# A nanobody against a Thermogemmatispora helix-turn-helix protein

The target is a helix-turn-helix domain-containing protein from Thermogemmatispora.

Target sequence: MHKTTIWERVLMEEEYFSAEDIARMLHVNIKRVYQWIKESRLKAANIGTKRRPNYRITRKALQDFLNQGDAR

Starting nanobody, numbered sequentially along the chain: QVQLQESGGGLVQAGGSLRLSCAASGRTFSIIAMGWFRQAPGTEREFVAAIRWRSGRTYYADSVKGRFTISIDKAKNTVYLQMNSLKPEDTAVYYCAANSTIENPEEPEYWGQGTQVTVSS

Here is the predicted structure of the unmutated complex.
């Protein structure tokens, strides 16, 4: 019988990051984050406009990006 | 990668209070959640409380709800467990736990060494 542990439930809450969050977390200039998004290295959804972008990045996207960058 | 160090355990009389601390070091930027488990002799380690790092959402075992409060100080990468109205059955080694990934979410990725809490009647 499969049982979801309470710890598993704690970890599976949806979480989103802004480009500013990413820049702060990784200690880089936000322009670097925008470049990673433009290059499709960091997956992001733009929930703003083209002129005033508002990027939304999932935990999975961030983890995938870090795994690829770290491995190289 | 992440190291956890508990402190604040000790001996306290039933009805008393104690505050545990757990400081995280290493690659702390990726911490998703931190929490507390406990283990009494002859029993399995059991969940006590957890907190999501960014949102601050808290989770508690039924046996501690209303008595224990988990909180964080992000600047110090530290989680706290405020334990009030302590009972002899709260006697256990308390372990800090954390995850920085969701790859194996069934149990904690990182553990501290534990701190003894003893509640006398």
């Amino acid at each position: 019988m499969h049982k979801t542990t309470i710890w598993e439930r704690v970890l599976m809450e949806e979480e989103y990051f802004s480009a500013e969050d990413i820049a702060r977390m990784l200690h880089v200039n936000i322009k670097r984050v925008y470049q990673w998004i433009k290059e499709s290295r960091l997956k992001a959804a733009n929930i703003g406009t083209k002129r005033r972008p508002n990027y939304r990045i999932t935990r999975k996207a961030l983890q995938d990006f870090l795994n690829q960058g770290d491995a190289r | 990668q992440v190291q956890l160090q508990e402190s604040g355990g000790g001996l306290v009389q039933a009805g008393g209070s104690l505050r545990l601390s757990c400081a995280a070091s290493g690659r702390t930027f990726s911490i998703i959640a931190m929490g507390w488990f406990r283990q009494a002799p002859g029993t399995e380690r059991e969940f006590v409380a957890a907190i999501r790092w960014r949102s601050g959402r808290t989770y508690y075992a039924d046996s501690v709800k209303g008595r224990f409060t988990i909180s964080i100080d992000k600047a110090k990468n530290t989680v706290y467990l405020q334990m009030n109205s302590l009972k002899p059955e709260d006697t256990a080694v308390y372990y800090c736990a954390a995850n920085s990934t969701i790859e194996n979410p069934e149990e904690p990725e990182y553990w501290g060494q534990g701190t003894q809490v003893t509640v006398s009647s």

All structures and binding effects described here come from computation, and none has been measured.

## CDR1 and the start of CDR3

Q: The first candidate carries F29L in CDR1 and A98M in CDR3. Binder F29 rests against target L26, while binder A98 only grazes target W7. How does the pair fare?

A: Predicted binding is unchanged. L29 gives up the packing on target L26 and merely brushes M25, and M98 makes as little contact with target W7 as alanine does. The starting design stays.

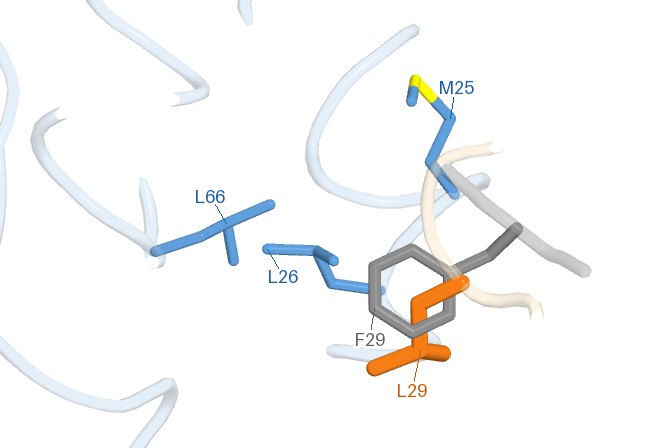
F29L with target M25, L26 and L66, showing the old side chain in gray, the new one in orange and target residues in blue. These views use one predicted model apiece and draw its polar contacts as dashes; the text goes by what most predictions agree on, which may be fewer bonds.

Q: Binder S100, in CDR3, has no consistent contact with the target. What does S100K do?

A: It is predicted to be harmless, but brings no gain and is not kept. The lysine only skims target Q63, probably too lightly to matter.

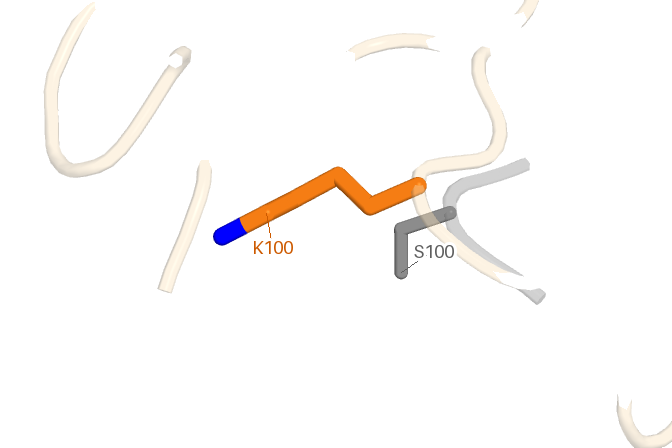
S100K, with no target residue near enough to be drawn.

Q: The next candidate combines A98L and N99T in CDR3. Binder A98 lies at the fringe of target W7, and binder N99 hydrogen-bonds to W7 while packing against both it and L11. What happens?

A: Predicted binding is greatly improved, and this becomes the best design so far. T99 keeps the asparagine's contacts, and L98 still only grazes target W7. Elsewhere, binder A33 now packs on target W7, and binder S30 and S55 hydrogen-bond to target R59 and E13, respectively. Binder T101 loses target Q63, and binder P105 loses target M12. The loops may be better seated around the tryptophan, but neither mutation can be credited alone.

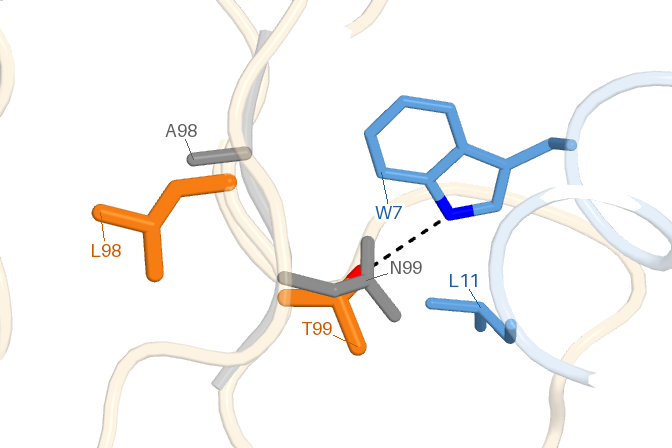
N99T and A98L with target W7 and L11.

Q: Binder A97, at the base of CDR3, is also just within reach of target W7. What is the effect of A97F?

A: It is predicted to impair binding and is dropped. F97 does pack on target W7, but binder A33 and F47 lose their contact with that residue, and binder I32 leaves target L11. Despite new contacts with target R9, V10 and Q63, the ring seems to crowd a site that is already well filled.

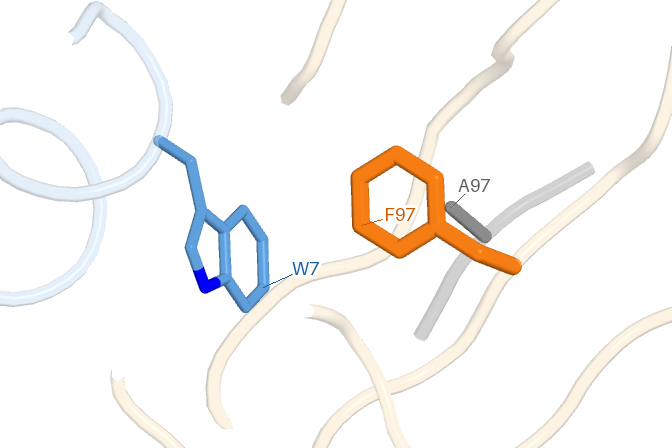
A97F with target W7.

## CDR2 and its neighbors

Q: This candidate pairs R52Y in CDR2 with T99L in CDR3. Binder R52 hydrogen-bonds to the backbone of target V10, L11 and E13, packs on V10 and E13, and forms salt bridges with E13 and E15. Binder T99 hydrogen-bonds to target W7 and packs on W7 and L11. What follows?

A: Predicted binding is much weaker, and both mutations are discarded. No reliable bound arrangement emerges, so there are no new contacts to read. Leucine's side chain cannot hydrogen-bond to target W7, and a rigid tyrosine may fit poorly against the target backbone. Either or both could be responsible.

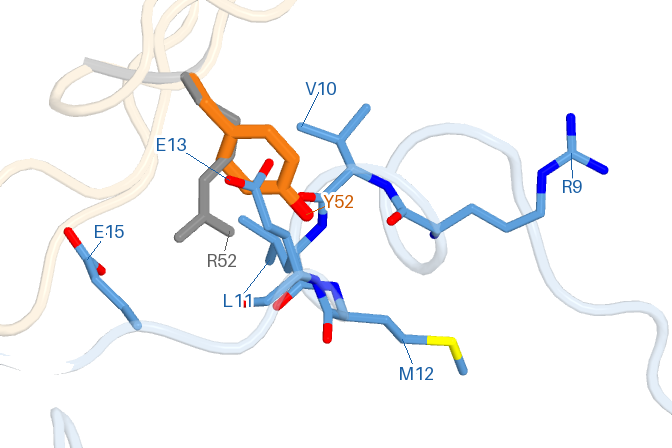
R52Y, laid onto the earlier design's pose, with target R9, V10, L11, M12, E13 and E15.

Q: Binder R54, in CDR2, forms salt bridges with target E15 and D21, packs on E15 and F17, and hydrogen-bonds to the backbone of Y16. How does R54L perform?

A: It is predicted to be very harmful and is not kept. The nanobody's position on the target becomes uncertain. Leucine offers neither charge nor side-chain hydrogen bonds, which probably makes it a poor partner for this acidic patch.

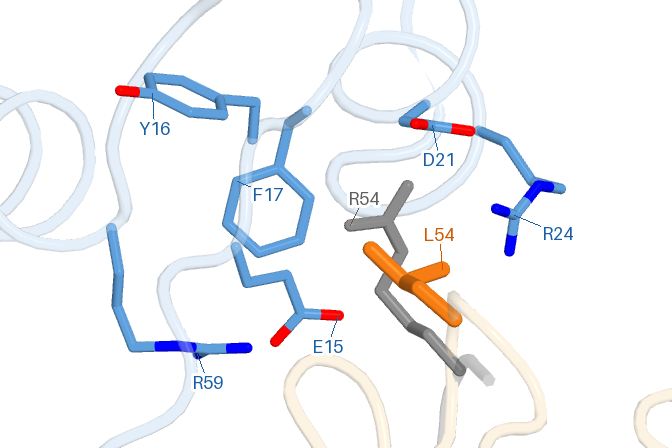
R54L with target E15, Y16, F17, D21, R24 and R59.

Q: Another candidate makes two CDR2 mutations, R54V and Y59F. Binder R54 has the contacts just described, and binder Y59 lies against target V10. What is the result?

A: Predicted binding is sharply reduced, again without a dependable pose, and the best design so far stands. Losing the arginine could be enough to explain this, given the result with leucine. The effect of removing the tyrosine's hydroxyl cannot be separated out.

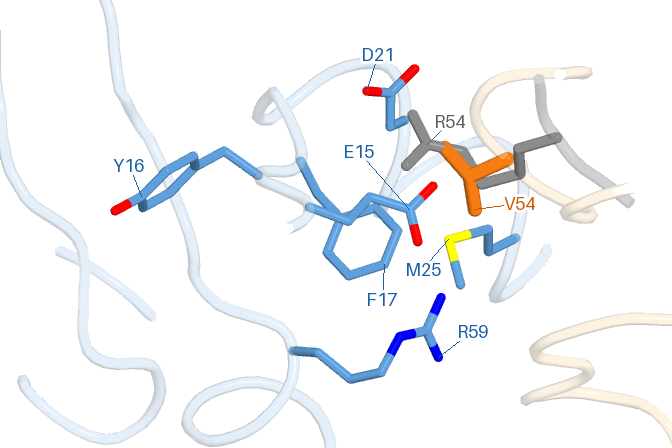
R54V with target E15, Y16, F17, D21, M25 and R59.

Q: What about Y59N alone, at the binder position that packs on target V10?

A: This candidate is inferior by the computed score and is set aside. N59 still touches target V10, and binder E106 gains contact with target H2, so no lost contact explains the result. A small polar amide may simply cover the valine less well than an aromatic ring.

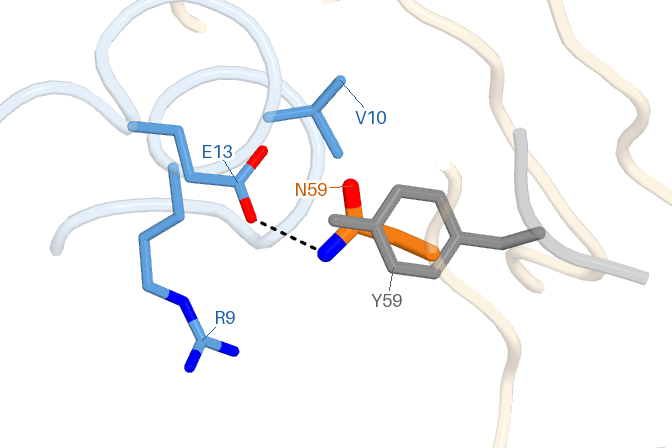
Y59N with target R9, V10 and E13.

Q: Binder R52 binds the target backbone at V10, L11 and E13 and pairs with the charges of E13 and E15. What does R52N do?

A: Predicted binding is stronger, making this the best design so far. N52 keeps a hydrogen bond to the backbone of target V10 and packs on E13, without the salt bridges. The whole pose shifts: binder S30 leaves target R59 to pack and hydrogen-bond with H27, binder I32 reaches target M25, and binder F29 leaves target L26 and L66. The shorter side chain plausibly allows a better overall fit, outweighing the lost charge pairs.

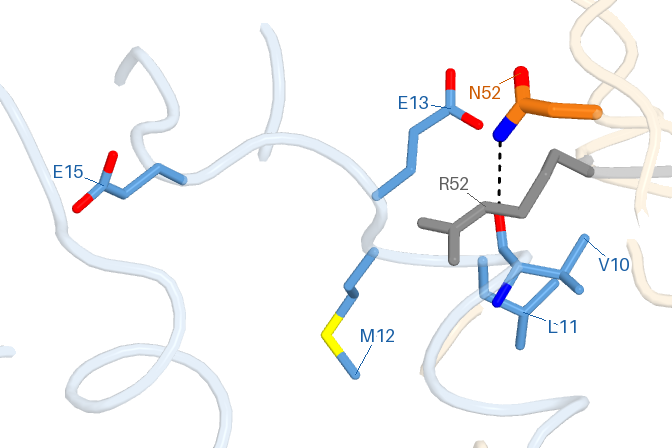
R52N with target V10, L11, M12, E13 and E15.

## CDR3 and CDR1 along the target's helices

Q: The next candidate carries P105A and E106D in CDR3. Binder P105 packs on target E8 and M12. Binder E106 packs on target H2, makes a backbone hydrogen bond to T5 and sits near the like charges of E8 and D70. How does it fare?

A: The pair is predicted to impair binding severely and is dropped. A105 makes only glancing contacts with target T5, W7, E8 and L11. D106 keeps the bond to target T5 and packs on E8 in place of H2. Losing proline's packing and backbone rigidity is a possible cause, though this candidate cannot separate the two mutations.

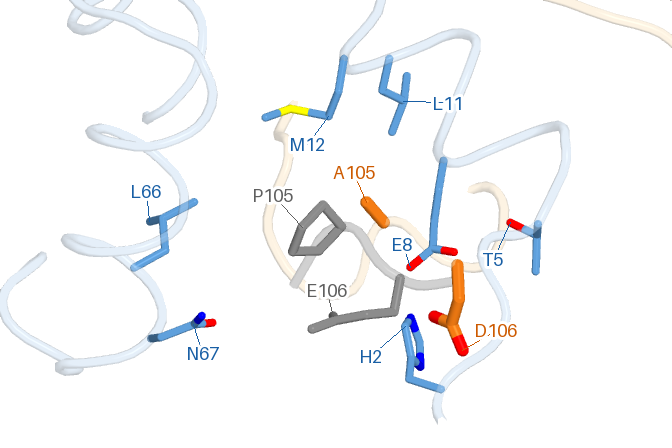
E106D and P105A with target H2, T5, E8, L11, M12, L66 and N67.

Q: Binder I102, in CDR3, sits among target L11, M25, L26, L62 and L66, and its backbone hydrogen-bonds to that of M25. What is the effect of I102Y?

A: Predicted binding is far weaker, so isoleucine stays. Y102 packs only on target L11 and M12, and the bond to M25 is gone. Binder S30 also loses target H27 and binder I32 loses target M25, although binder P105 gains a backbone bond to target E8. The hydrophobic pocket appears to suit a compact aliphatic group better than a long ring with a polar tip.

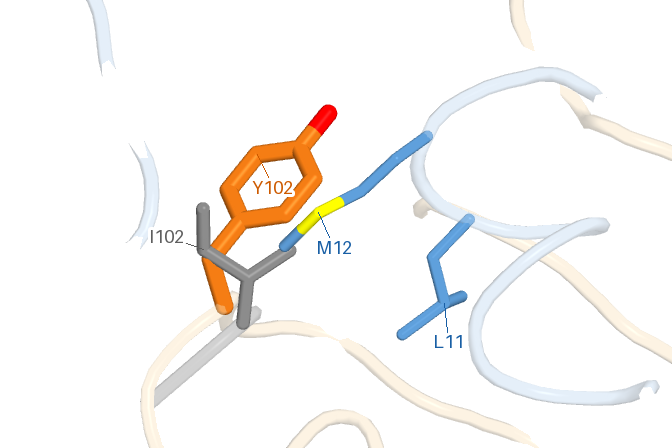
I102Y with target L11 and M12, the old binder laid onto the new pose.

Q: In CDR1, binder I32 lies against target L11 and M25. What happens with I32W?

A: Predicted binding is greatly reduced, and the mutation is not kept. W32 packs on target R24 and M25 but misses L11, and binder S30 loses target H27. Several contacts appear elsewhere, including a salt bridge from binder R54 to target D21, without making up the difference. Tryptophan is probably too bulky to occupy the isoleucine's place.

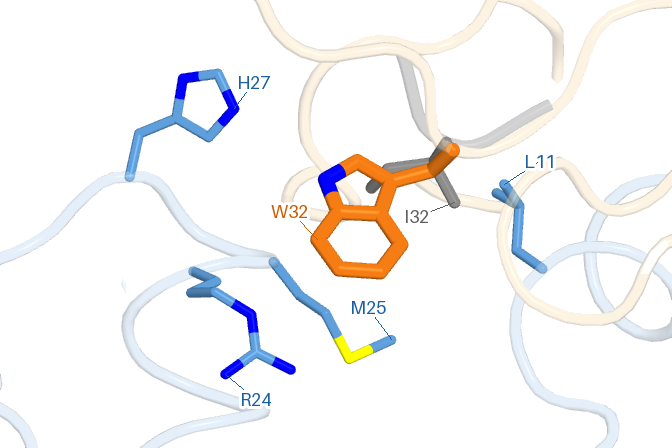
I32W with target L11, R24, M25 and H27.

Q: This candidate joins S30N in CDR1 with E106D in CDR3. Binder S30 packs and hydrogen-bonds with target H27, while binder E106 contacts target H2 and T5, close to E8 and D70. What is the outcome?

A: Predicted binding is essentially unchanged, and the best design so far remains. N30 keeps target H27 and adds a hydrogen bond to the backbone of R24. D106 retains the bond to target T5 and stays near E8. Since aspartate is tolerated here, P105A is the likelier cause of the earlier drop, unless S30N is masking a cost.

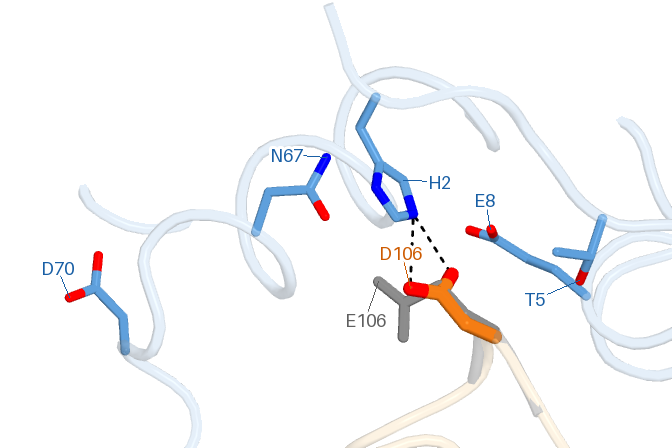
E106D with target H2, T5, E8, N67 and D70.

## Around target W7 and H27

Q: Binder I51, in CDR2, only brushes target V10, and binder L98, in CDR3, only brushes target W7. What do I51L and L98V do together?

A: They are predicted to be harmful and are discarded. L51 has no lasting target contact, and V98 still grazes target W7. Binder S30 loses its hydrogen bond to target H27, and binder R54 trades packing on target R24 for a salt bridge with E14. The direct contacts explain little, so the mutations may act by altering how the loops are supported.

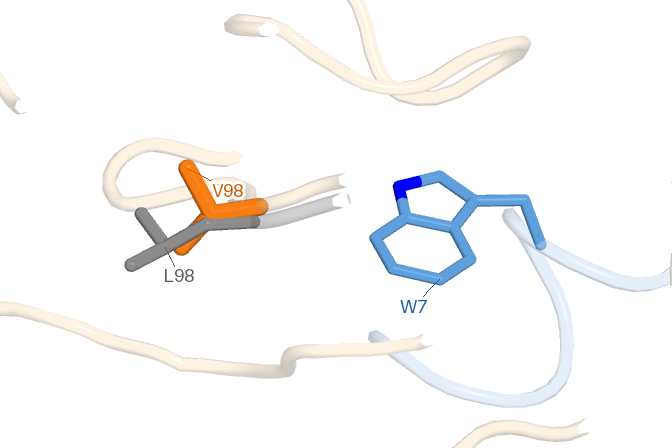
L98V with target W7.

Q: Now S100K and E103R are combined in CDR3. In the current pose, binder S100 makes a backbone hydrogen bond to target H27, and binder E103 has only faint contact with target L26, L66 and D70. How does this candidate compare?

A: Predicted binding is improved, and it becomes the best design so far. K100 keeps the backbone bond and also packs on target H27, while R103 hydrogen-bonds to the backbone of target L26. Binder S30 loses its hydrogen bond to target H27. Removing a negative charge near target D70 may also help. S100K alone was neutral, but in a different pose, so the credit cannot be divided.

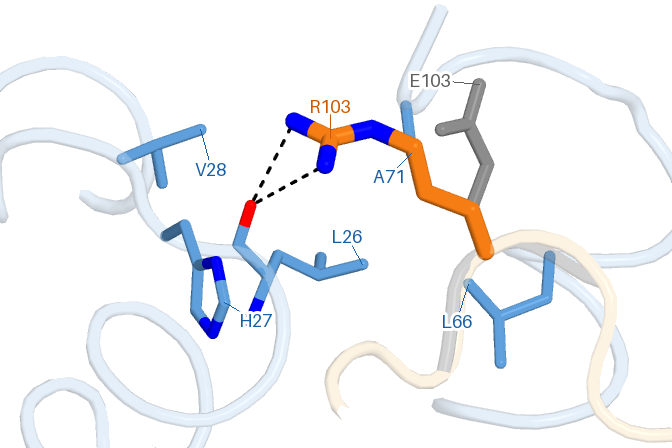
E103R with target L26, H27, V28, L66 and A71.

Q: Binder P108, in CDR3, rests against target W7. What does P108M do?

A: Predicted binding is much weaker, with no trustworthy pose, and proline stays. Methionine is also hydrophobic, but it probably cannot reproduce the compact ring that both meets the tryptophan and constrains the loop.

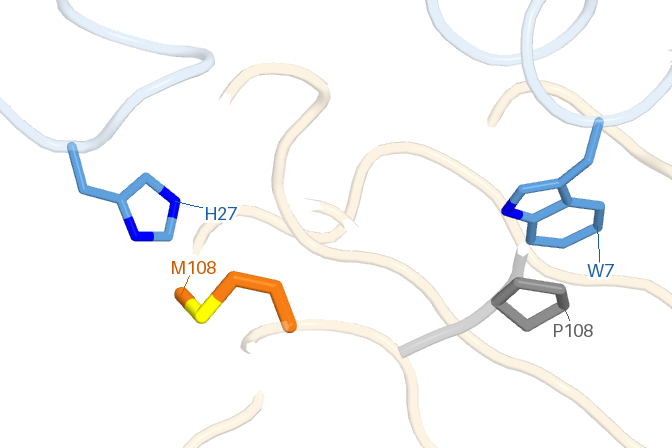
P108M, laid onto the earlier design's pose, with target W7 and H27.

## The whole interface

The best design overall carries R52N, A98L, N99T, S100K and E103R. Its predicted binding is far stronger than that of the starting nanobody, and its interface is modelled with confidence.

Final sequence: QVQLQESGGGLVQAGGSLRLSCAASGRTFSIIAMGWFRQAPGTEREFVAAINWRSGRTYYADSVKGRFTISIDKAKNTVYLQMNSLKPEDTAVYYCALTKTIRNPEEPEYWGQGTQVTVSS

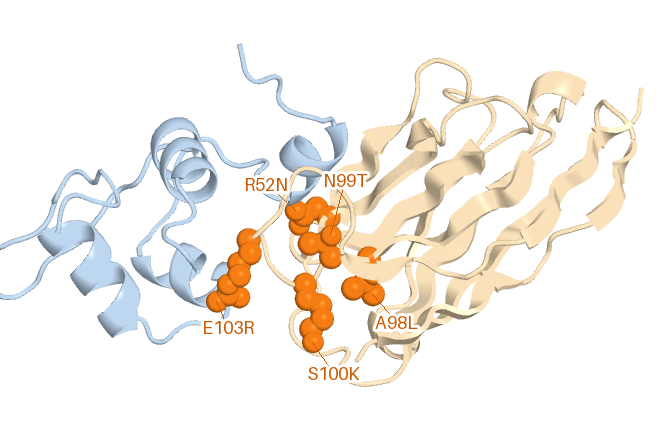
The final complex, with the target in pale blue, the binder in pale orange and side chains that differ from the start as orange spheres.

The predictions favor a close fit around target W7, supplied by binder A33, F37, A50, T99 and P108. They favor threonine at binder position 99, with its hydrogen bond to W7, together with leucine at 98. The hydrophobic patch around target L11, M25, L26, L62 and L66 prefers the compact isoleucines at binder positions 102 and 32. Proline is favored at binder position 108, and probably at 105, against target E8 and M12.

Near target V10 and E13, the predictions favor a short hydrogen-bonding asparagine at binder position 52 and an aromatic tyrosine at 59. Near target L26 and H27, they favor the long, basic pair of binder K100 and R103. Arginine is the best-supported choice at binder position 54, although it was tested only before the pose shifted, and it now lies against target R24 without its salt bridges.

The changes to avoid, by these predictions, are large aromatics at binder positions 32, 97 and 102, aliphatic replacements for binder R54, and loss of the CDR3 prolines.